The binder covers a stretch of β-strands and adjoining loops on an acyl-CoA thioesterase from Myxococcales, a surface that mixes nonpolar side chains with arginines and a lysine. The binder is a 91-residue minibinder that faces it mainly with its own strands.

Target sequence: MSTEHPFHIEIPVAWGDMDAFGHVNNTIYLRWFESARIAFFGAVQIPHRDVAQTEAPILARTSCTFELPLTYPDTVRVQCTIGRVGTKSFTMLYEVHSERHGRRAAQGDGVIVWYDYASACTMPLPEPLRQRLAEHEVE

Starting binder: GRAMTISIESFEINGKEVLILYFDDPNPSDDDVLFYFGEIEPEGDLYYAELFAVSATDETSPEVVYQDLSPSLAEAKARIIAAARADLDAR

This is the structural model for those sequences.
């Protein structure tokens, strides 16, 4: 799948997402990134941790730039692409698009490092995962 | 200090230079630093750099172990790498 139609989820803005300043609180955007990240992990088949699966992603960094304040009612499209894939890490790029305003309201990123809890060390990305991540890279 | 090899992934994201510094530990444990994470961004005519130690079991993870301004990106990178080595050797 190319980045022409990036992976995304849609999230309705809740009235309670707004703070005393009358707009969606900044912390909510990070929660939206988390929701999109978890859905994306499912799409690229990053398995849940359990007794047999001890390798897992660690979120090393996330950031958000706020461009357009949002209010209830609205629906946001939160999209993810892969910025680059390294040996032990990859970057996710987020965009928040407002249906109400018809434009991007925020952008962000996350750096994910691959780790194995059983051996207590970082690990190279498994090759099948690298291939699936490449399908979502920006060009 | 210890003679552990540090390997580096370095890349740019949203105008910031990011460094992830890994090291080979022949006897890793949950108490050890897993990797270091560094960020460098322009600040006026200088470059502001921070370095974080990331560990699995330390309540203070991620921990800021270095921050400073440098006159160039190349110097900021060199200082981050040196700071990671110094922090690793001190543990």
């Amino acid at each position: 799948m190319s980045t022409e139609h990036p992976f995304h989820i849609e999230i309705p803005v809740a009235w309670g997402d707004m703070d005393a300043f009358g707009h969606v609180n900044n912390t909510i955007y990070l929660r939206w990134f988390e929701s999109a990240r978890i859905a994306f992990f499912g799409a690229v088949q990053i398995p849940h941790r359990d007794v047999a699966q001890t390798e897992a992603p660690i979120l090393a960094r996330t950031s958000c730039t706020f461009e357009l304040p949002l209010t209830y009612p609205d629906t946001v499209r939160v999209q993810c692409t892969i910025g680059r894939v390294g040996t032990k890490s990859f970057t996710m790029l987020y965009e928040v698009h407002s249906e109400r305003h018809g434009r991007r309201a925020a952008q962000g990123d996350g750096v994910i490092v691959w780790y194995d809890y059983a051996s207590a060390c970082t690990m190279p990305l498994p090759e099948p995962l690298r291939q699936r991540l490449a399908e979502h890279e920006v060009e | 200090g210890r003679a552990m090899t540090i390997s580096i992934e370095s890349f740019e994201i949203n105008g910031k230079e990011v460094l992830i510094l890994y090291f080979d530990d022949p006897n890793p444990s949950d108490d050890d630093v897993l990797f270091y994470f560094g960020e460098i961004e322009p600040e006026g005519d200088l470059y502001y750099a921070e370095l974080f130690a990331v560990s699995a079991t330390d309540e203070t993870s991620p921990e800021v172990v270095y921050q400073d301004l440098s006159p160039s990106l190349a110097e900021a990178k060199a200082r981050i790498i040196a700071a990671a080595r110094a922090d690793l050797d001190a543990r």

Every structure here, and every gain, loss or tie in affinity, is a computational estimate rather than a measurement. Each mutant is compared with the template, meaning the best binder so far.

## Mutant 1: S61L

Flag on S61L: possible affinity gain, as predicted. Neither serine nor leucine keeps in contact with the target from this loop, and binder Ile20 actually loses its packing against target Val113, so the contacts don't explain the gain. S61L joins the template.

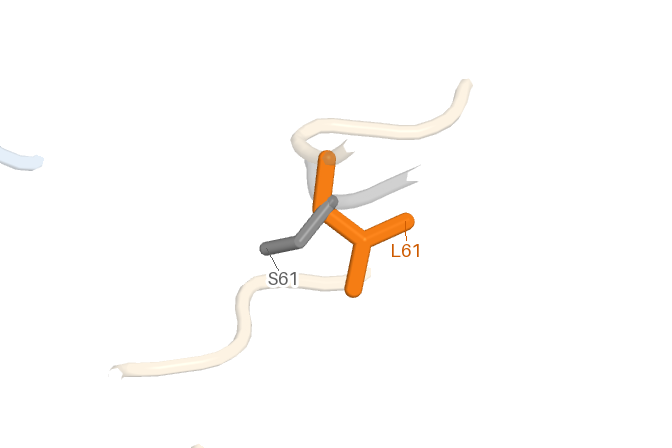
S61L, with no target residue near enough to draw; close-ups show the old side chain in gray, the new in orange and any target residues in blue. Throughout, dashed lines are the polar contacts of just the one model drawn; a bond that most other predictions lack is treated as absent in the text.

## Mutant 2: Y48R

As a result of Y48R, predicted affinity decreases. Neither side chain engages the target from this fourth-strand position. Elsewhere, binder Glu9 gains hydrogen bonds but loses its salt bridge to target Arg84, and binder Phe11 leaves target Val111. Any effect is probably indirect, and Tyr48 stays.

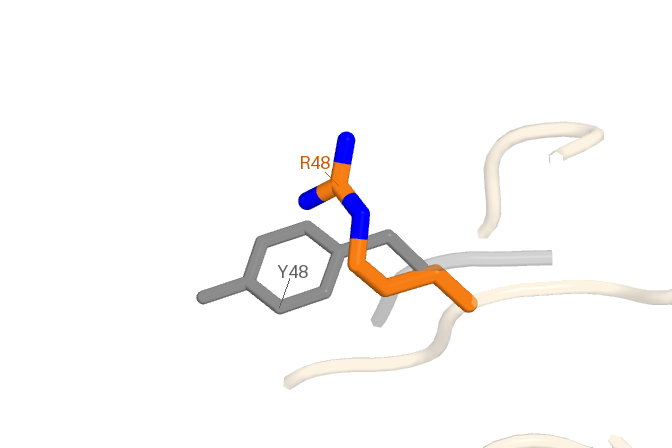
Y48R, with no target residue close enough to show.

## Mutant 3: F11H

Incorporating F11H is predicted to reduce affinity. In the binder's first strand, Phe11 rests against target Arg84, Thr91 and Val111. Histidine reaches target Phe90 and hydrogen-bonds to Ser89, but gives up Val111, and binder Glu9 loses its salt bridge. The added polar contact apparently cannot make up for these losses, so Phe11 stays.

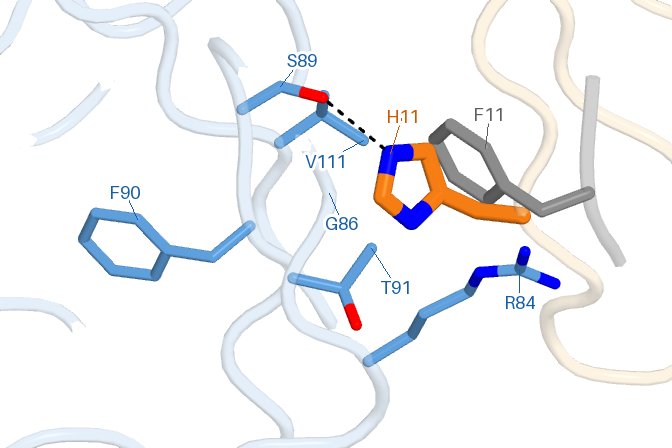
F11H beside target Arg84, Ser89, Phe90, Thr91 and Val111.

## Mutant 4: E9Y

Should the binder carry E9Y, its predicted affinity will fall sharply. Glu9, also in the first strand, pairs with target Arg84 and hydrogen-bonds to Ser89 and the backbone of Thr87 and Lys88. With tyrosine, no reliable complex emerges. A bulky, neutral ring likely cannot replace a carboxylate among so many hydrogen-bond donors.

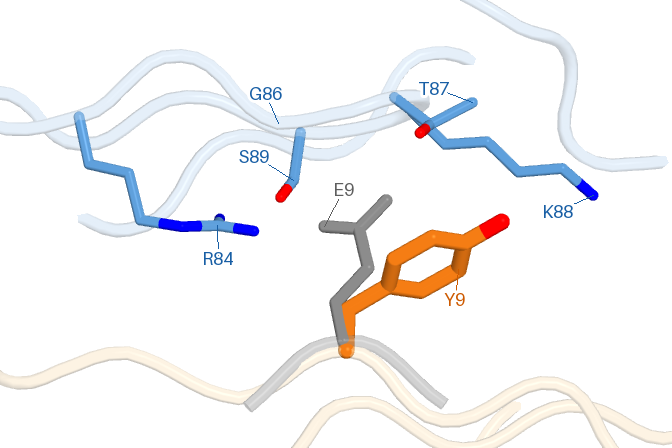
E9Y overlaid on the template's pose, near target Arg84, Thr87, Lys88 and Ser89.

## Mutant 5: E9L

E9L is expected to lower affinity greatly, again leaving the binding mode uncertain. Leucine is closer to glutamate in size, but its side chain offers neither charge nor hydrogen bonds. Together, the two substitutions suggest that lost polar chemistry matters more than bulk. Glu9 stays.

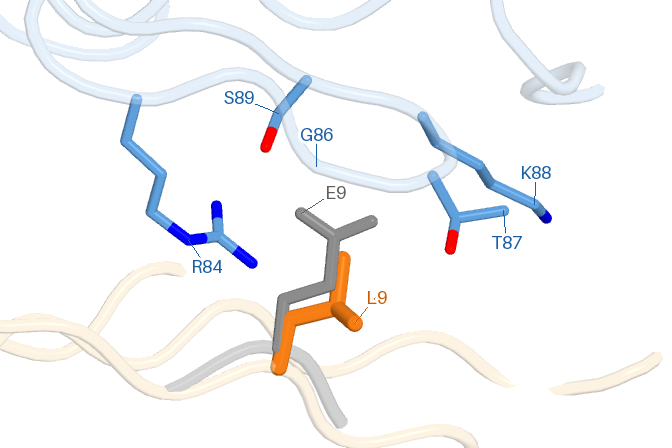
E9L overlaid on the template's pose, near target Arg84, Thr87, Lys88 and Ser89.

## Mutant 6: D24H

Flag on D24H: predicted affinity is about unchanged. Asp24, in the binder's second strand, only grazes target Lys88, and histidine only grazes target Cys121. Binder Ile20 and Phe35 pick up contacts with target Val113 and Ile58, respectively, without clear benefit. The position seems peripheral in this pose, and the template keeps Asp24.

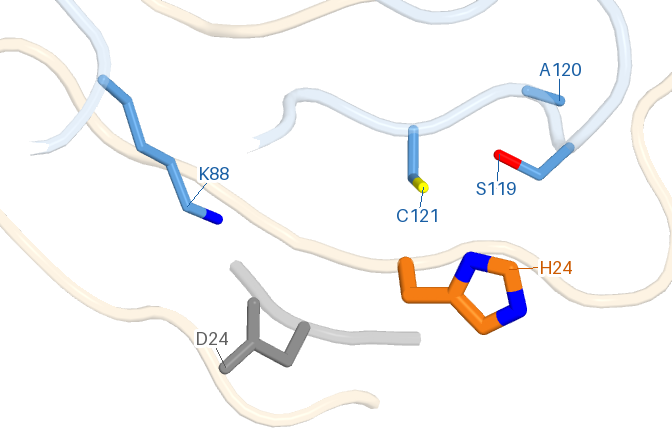
D24H near target Lys88, Ser119, Ala120 and Cys121.

## Mutant 7: E39P

As a result of E39P, computed affinity drops steeply. Glu39, in the binder's third strand, lies against target Arg61 and forms a salt bridge with it. The mutant has no dependable docked structure. Proline removes both the charge and a backbone NH, so the lost ion pair, a distorted strand or both could be responsible. Glu39 stays.

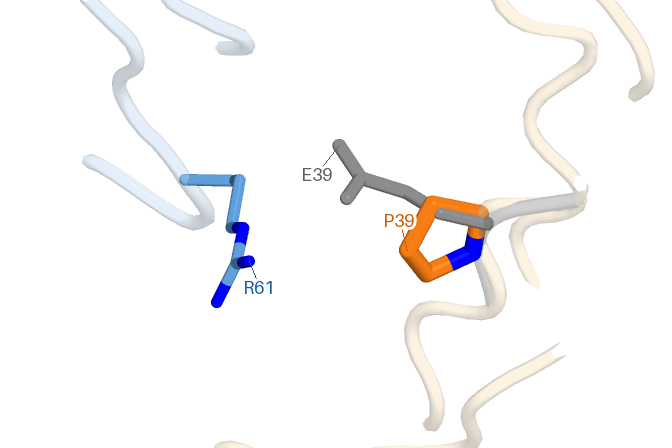
E39P overlaid on the template's pose, beside target Arg61.

## Mutant 8: I20T+S70L

Incorporating I20T+S70L is predicted to boost affinity substantially. Second-strand Ile20 brushes target Ser89, Val111 and Val113, whereas threonine brushes only Ser89. Position 70, in the fifth strand, makes no lasting target contact before or after.

The binder settles into a different position. Its Ser7, Glu9 and Tyr22 gain hydrogen bonds to target Lys88, Thr87 and Ser89, respectively, while Glu9 gives up its links to Arg84, Ser89 and the Lys88 backbone. The new fit may explain the gain, but neither substitution can be credited alone. Both enter the template.

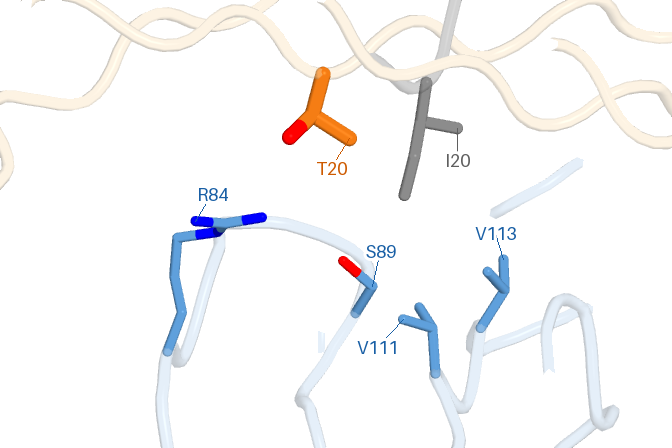
I20T near target Arg84, Ser89, Val111 and Val113.

## Mutant 9: F52T

Should the binder carry F52T, its modelled affinity will fall a long way. Fourth-strand Phe52 lies against target Arg61, and with threonine the complex cannot be placed reliably. An aromatic face suits arginine's long chain and flat, charged tip, and threonine is probably too small to substitute. Phe52 stays.

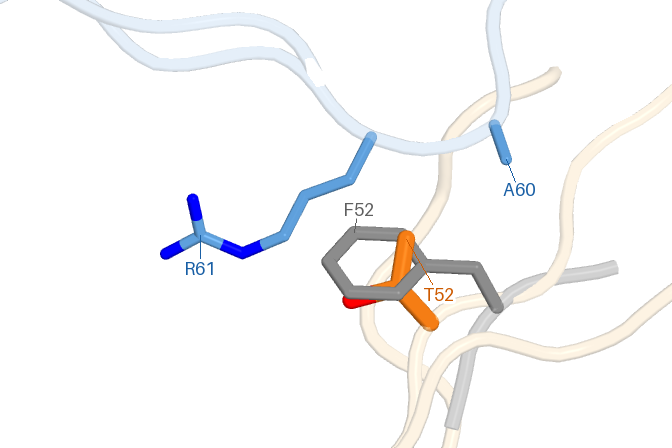
F52T overlaid on the template's pose, by target Ala60 and Arg61.

## Mutant 10: I13E+F35Y

I13E+F35Y is expected to lower affinity severely, with no trustworthy binding mode. In the template, first-strand Ile13 touches target Arg84, while third-strand Phe35 nestles among target Ile58, Ala60, Val113, Tyr115 and Thr122. A hydroxyl could be costly in that largely nonpolar patch, but the new glutamate could also be responsible. Neither is kept.

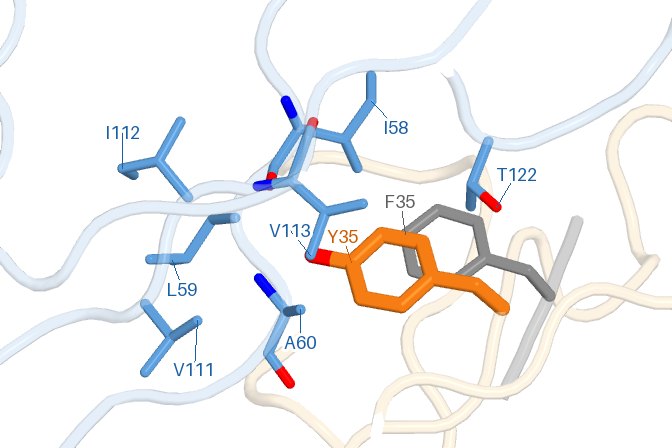
F35Y overlaid on the template's pose, among target Ile58, Ala60, Val113 and Thr122.

## Mutant 11: L34E

Flag on L34E: a large predicted affinity loss. Third-strand Leu34 contacts target Tyr115 and Tyr117, while glutamate keeps only Tyr115. The binder moves, and its Pro62 loses touch with target Leu59 and Arg61. The two aromatic rings likely prefer a hydrocarbon neighbor to a charge, so Leu34 stays.

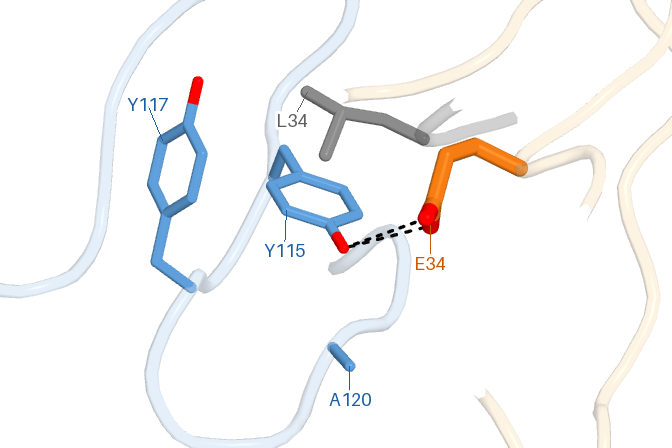
L34E beside target Tyr115, Tyr117 and Ala120.

## Mutant 12: P62Y

As a result of P62Y, predicted affinity decreases markedly. From a binder loop, Pro62 sits against target Leu59, Ala60 and Arg61. Tyrosine retains only Ala60, adding a hydrogen bond to its backbone. The binder repositions: Glu9 gains hydrogen bonds, but Ser7 and Tyr22 lose theirs to target Lys88 and Ser89. Compact, rigid proline seems the better fit and stays.

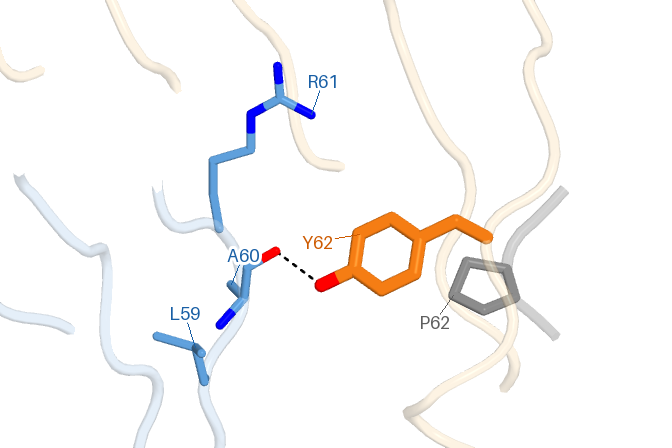
P62Y near target Leu59, Ala60 and Arg61, with the old binder overlaid on the new pose.

## Mutant 13: S7D

Incorporating S7D is predicted to boost affinity. First-strand Ser7 hydrogen-bonds to target Lys88, and aspartate turns that into a salt bridge. Binder Leu34 also gains contact with target Ile58. Matching a charge to a lysine already within reach plausibly explains the gain, and S7D joins the template.

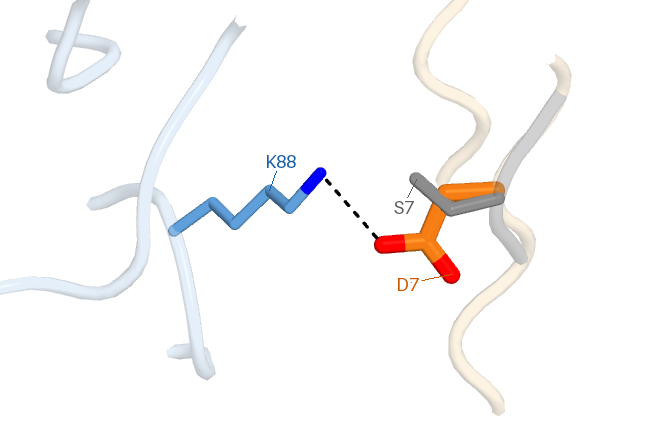
S7D beside target Lys88.

## Mutant 14: Y48R

Should the current template carry Y48R, its predicted affinity will fall heavily. Again, neither residue holds a target contact. Binder Tyr22 gains target Thr122, while binder Leu34 loses target Ile58. These small changes don't explain the loss, though extra positive charge may be unwelcome opposite this basic surface. Tyr48 stays.

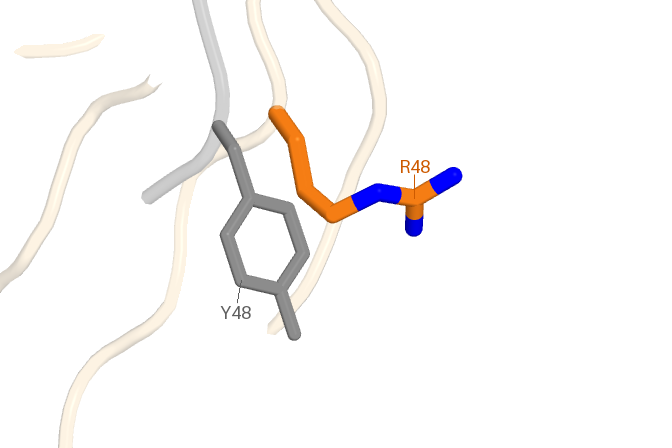
Y48R with the old binder overlaid on the new pose and no target residue in range.

## Mutant 15: D89A

D89A is expected to leave affinity essentially intact. This position is in the binder's helix, where neither aspartate nor alanine engages the target, which fits the neutral result. The template is unchanged.

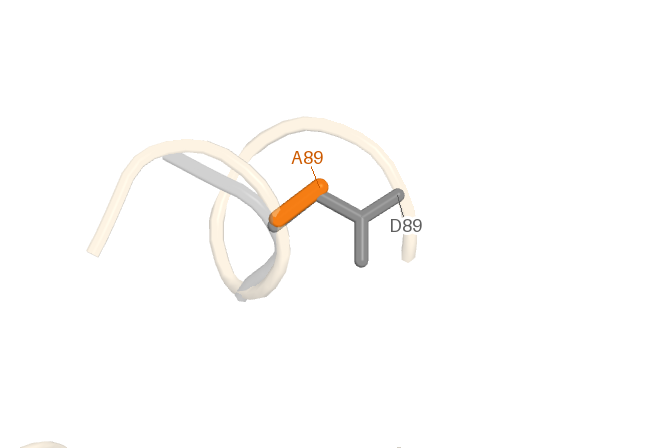
D89A, with no target residue near enough to draw.

## Mutant 16: T57D

Flag on T57D: a steep predicted drop in affinity. Neither residue at this loop position stays in touch with the target, yet the binder shifts. Its Glu9 gains hydrogen bonds, but its Tyr22 loses packing with target Ser89, and its Asp24 loses Cys121 and a hydrogen bond to the Thr122 backbone. Why the binder moves is unclear. Thr57 stays.

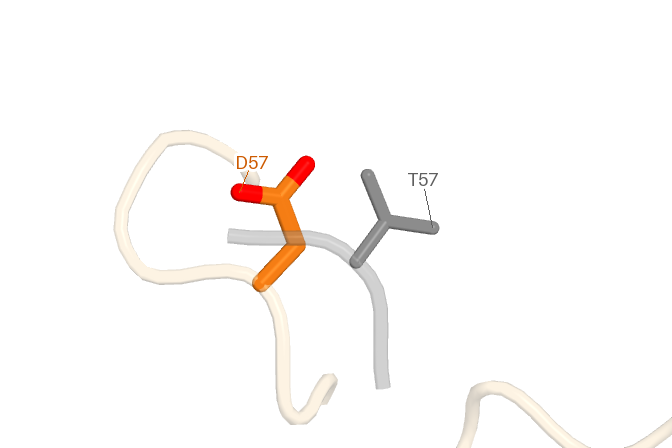
T57D with the old binder overlaid on the new pose and no target residue in range.

## What this target wants

The best design is mutant 13, carrying S7D+I20T+S61L+S70L. It has a confidently modelled interface and is predicted to bind far better than the starting binder.

Final binder: GRAMTIDIESFEINGKEVLTLYFDDPNPSDDDVLFYFGEIEPEGDLYYAELFAVSATDETLPEVVYQDLLPSLAEAKARIIAAARADLDAR

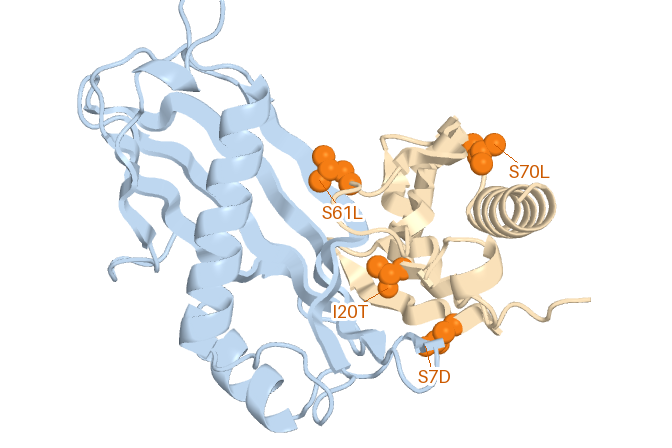
The final complex, with the target pale blue, the binder pale orange and the substituted side chains as orange spheres.

The predictions favor a nonpolar center flanked by well-placed acids. Binder Leu34, Phe35 and Phe37 cover target Ile58, Ala60, Val111, Val113, Tyr115 and Tyr117, although only Leu34 is tested alone. Compact Pro62 fits against target Leu59 and Ala60, while the rings of binder Phe11 and Phe52 lie against target Arg84 and Arg61, respectively.

Among the binder's acids, Asp7 pairs with target Lys88, Glu9 hydrogen-bonds to Thr87, Glu39 bridges Arg61 and Arg84, and Glu50 also pairs with Arg61. Binder Tyr22 and Asp24 add hydrogen bonds to target Ser89 and Thr122. The models also favor keeping Leu61 and the Thr20/Leu70 pair, despite their scant direct contact.

The predictions disfavor tyrosine or leucine at binder position 9, proline at 39, smaller polar residues at 11 or 52, tyrosine at 62, arginine at 48 and the I13E+F35Y pair. Negative charge is not a general remedy: it is predicted to help at position 7, where a lysine awaits it, and to hurt badly at 34 and 57.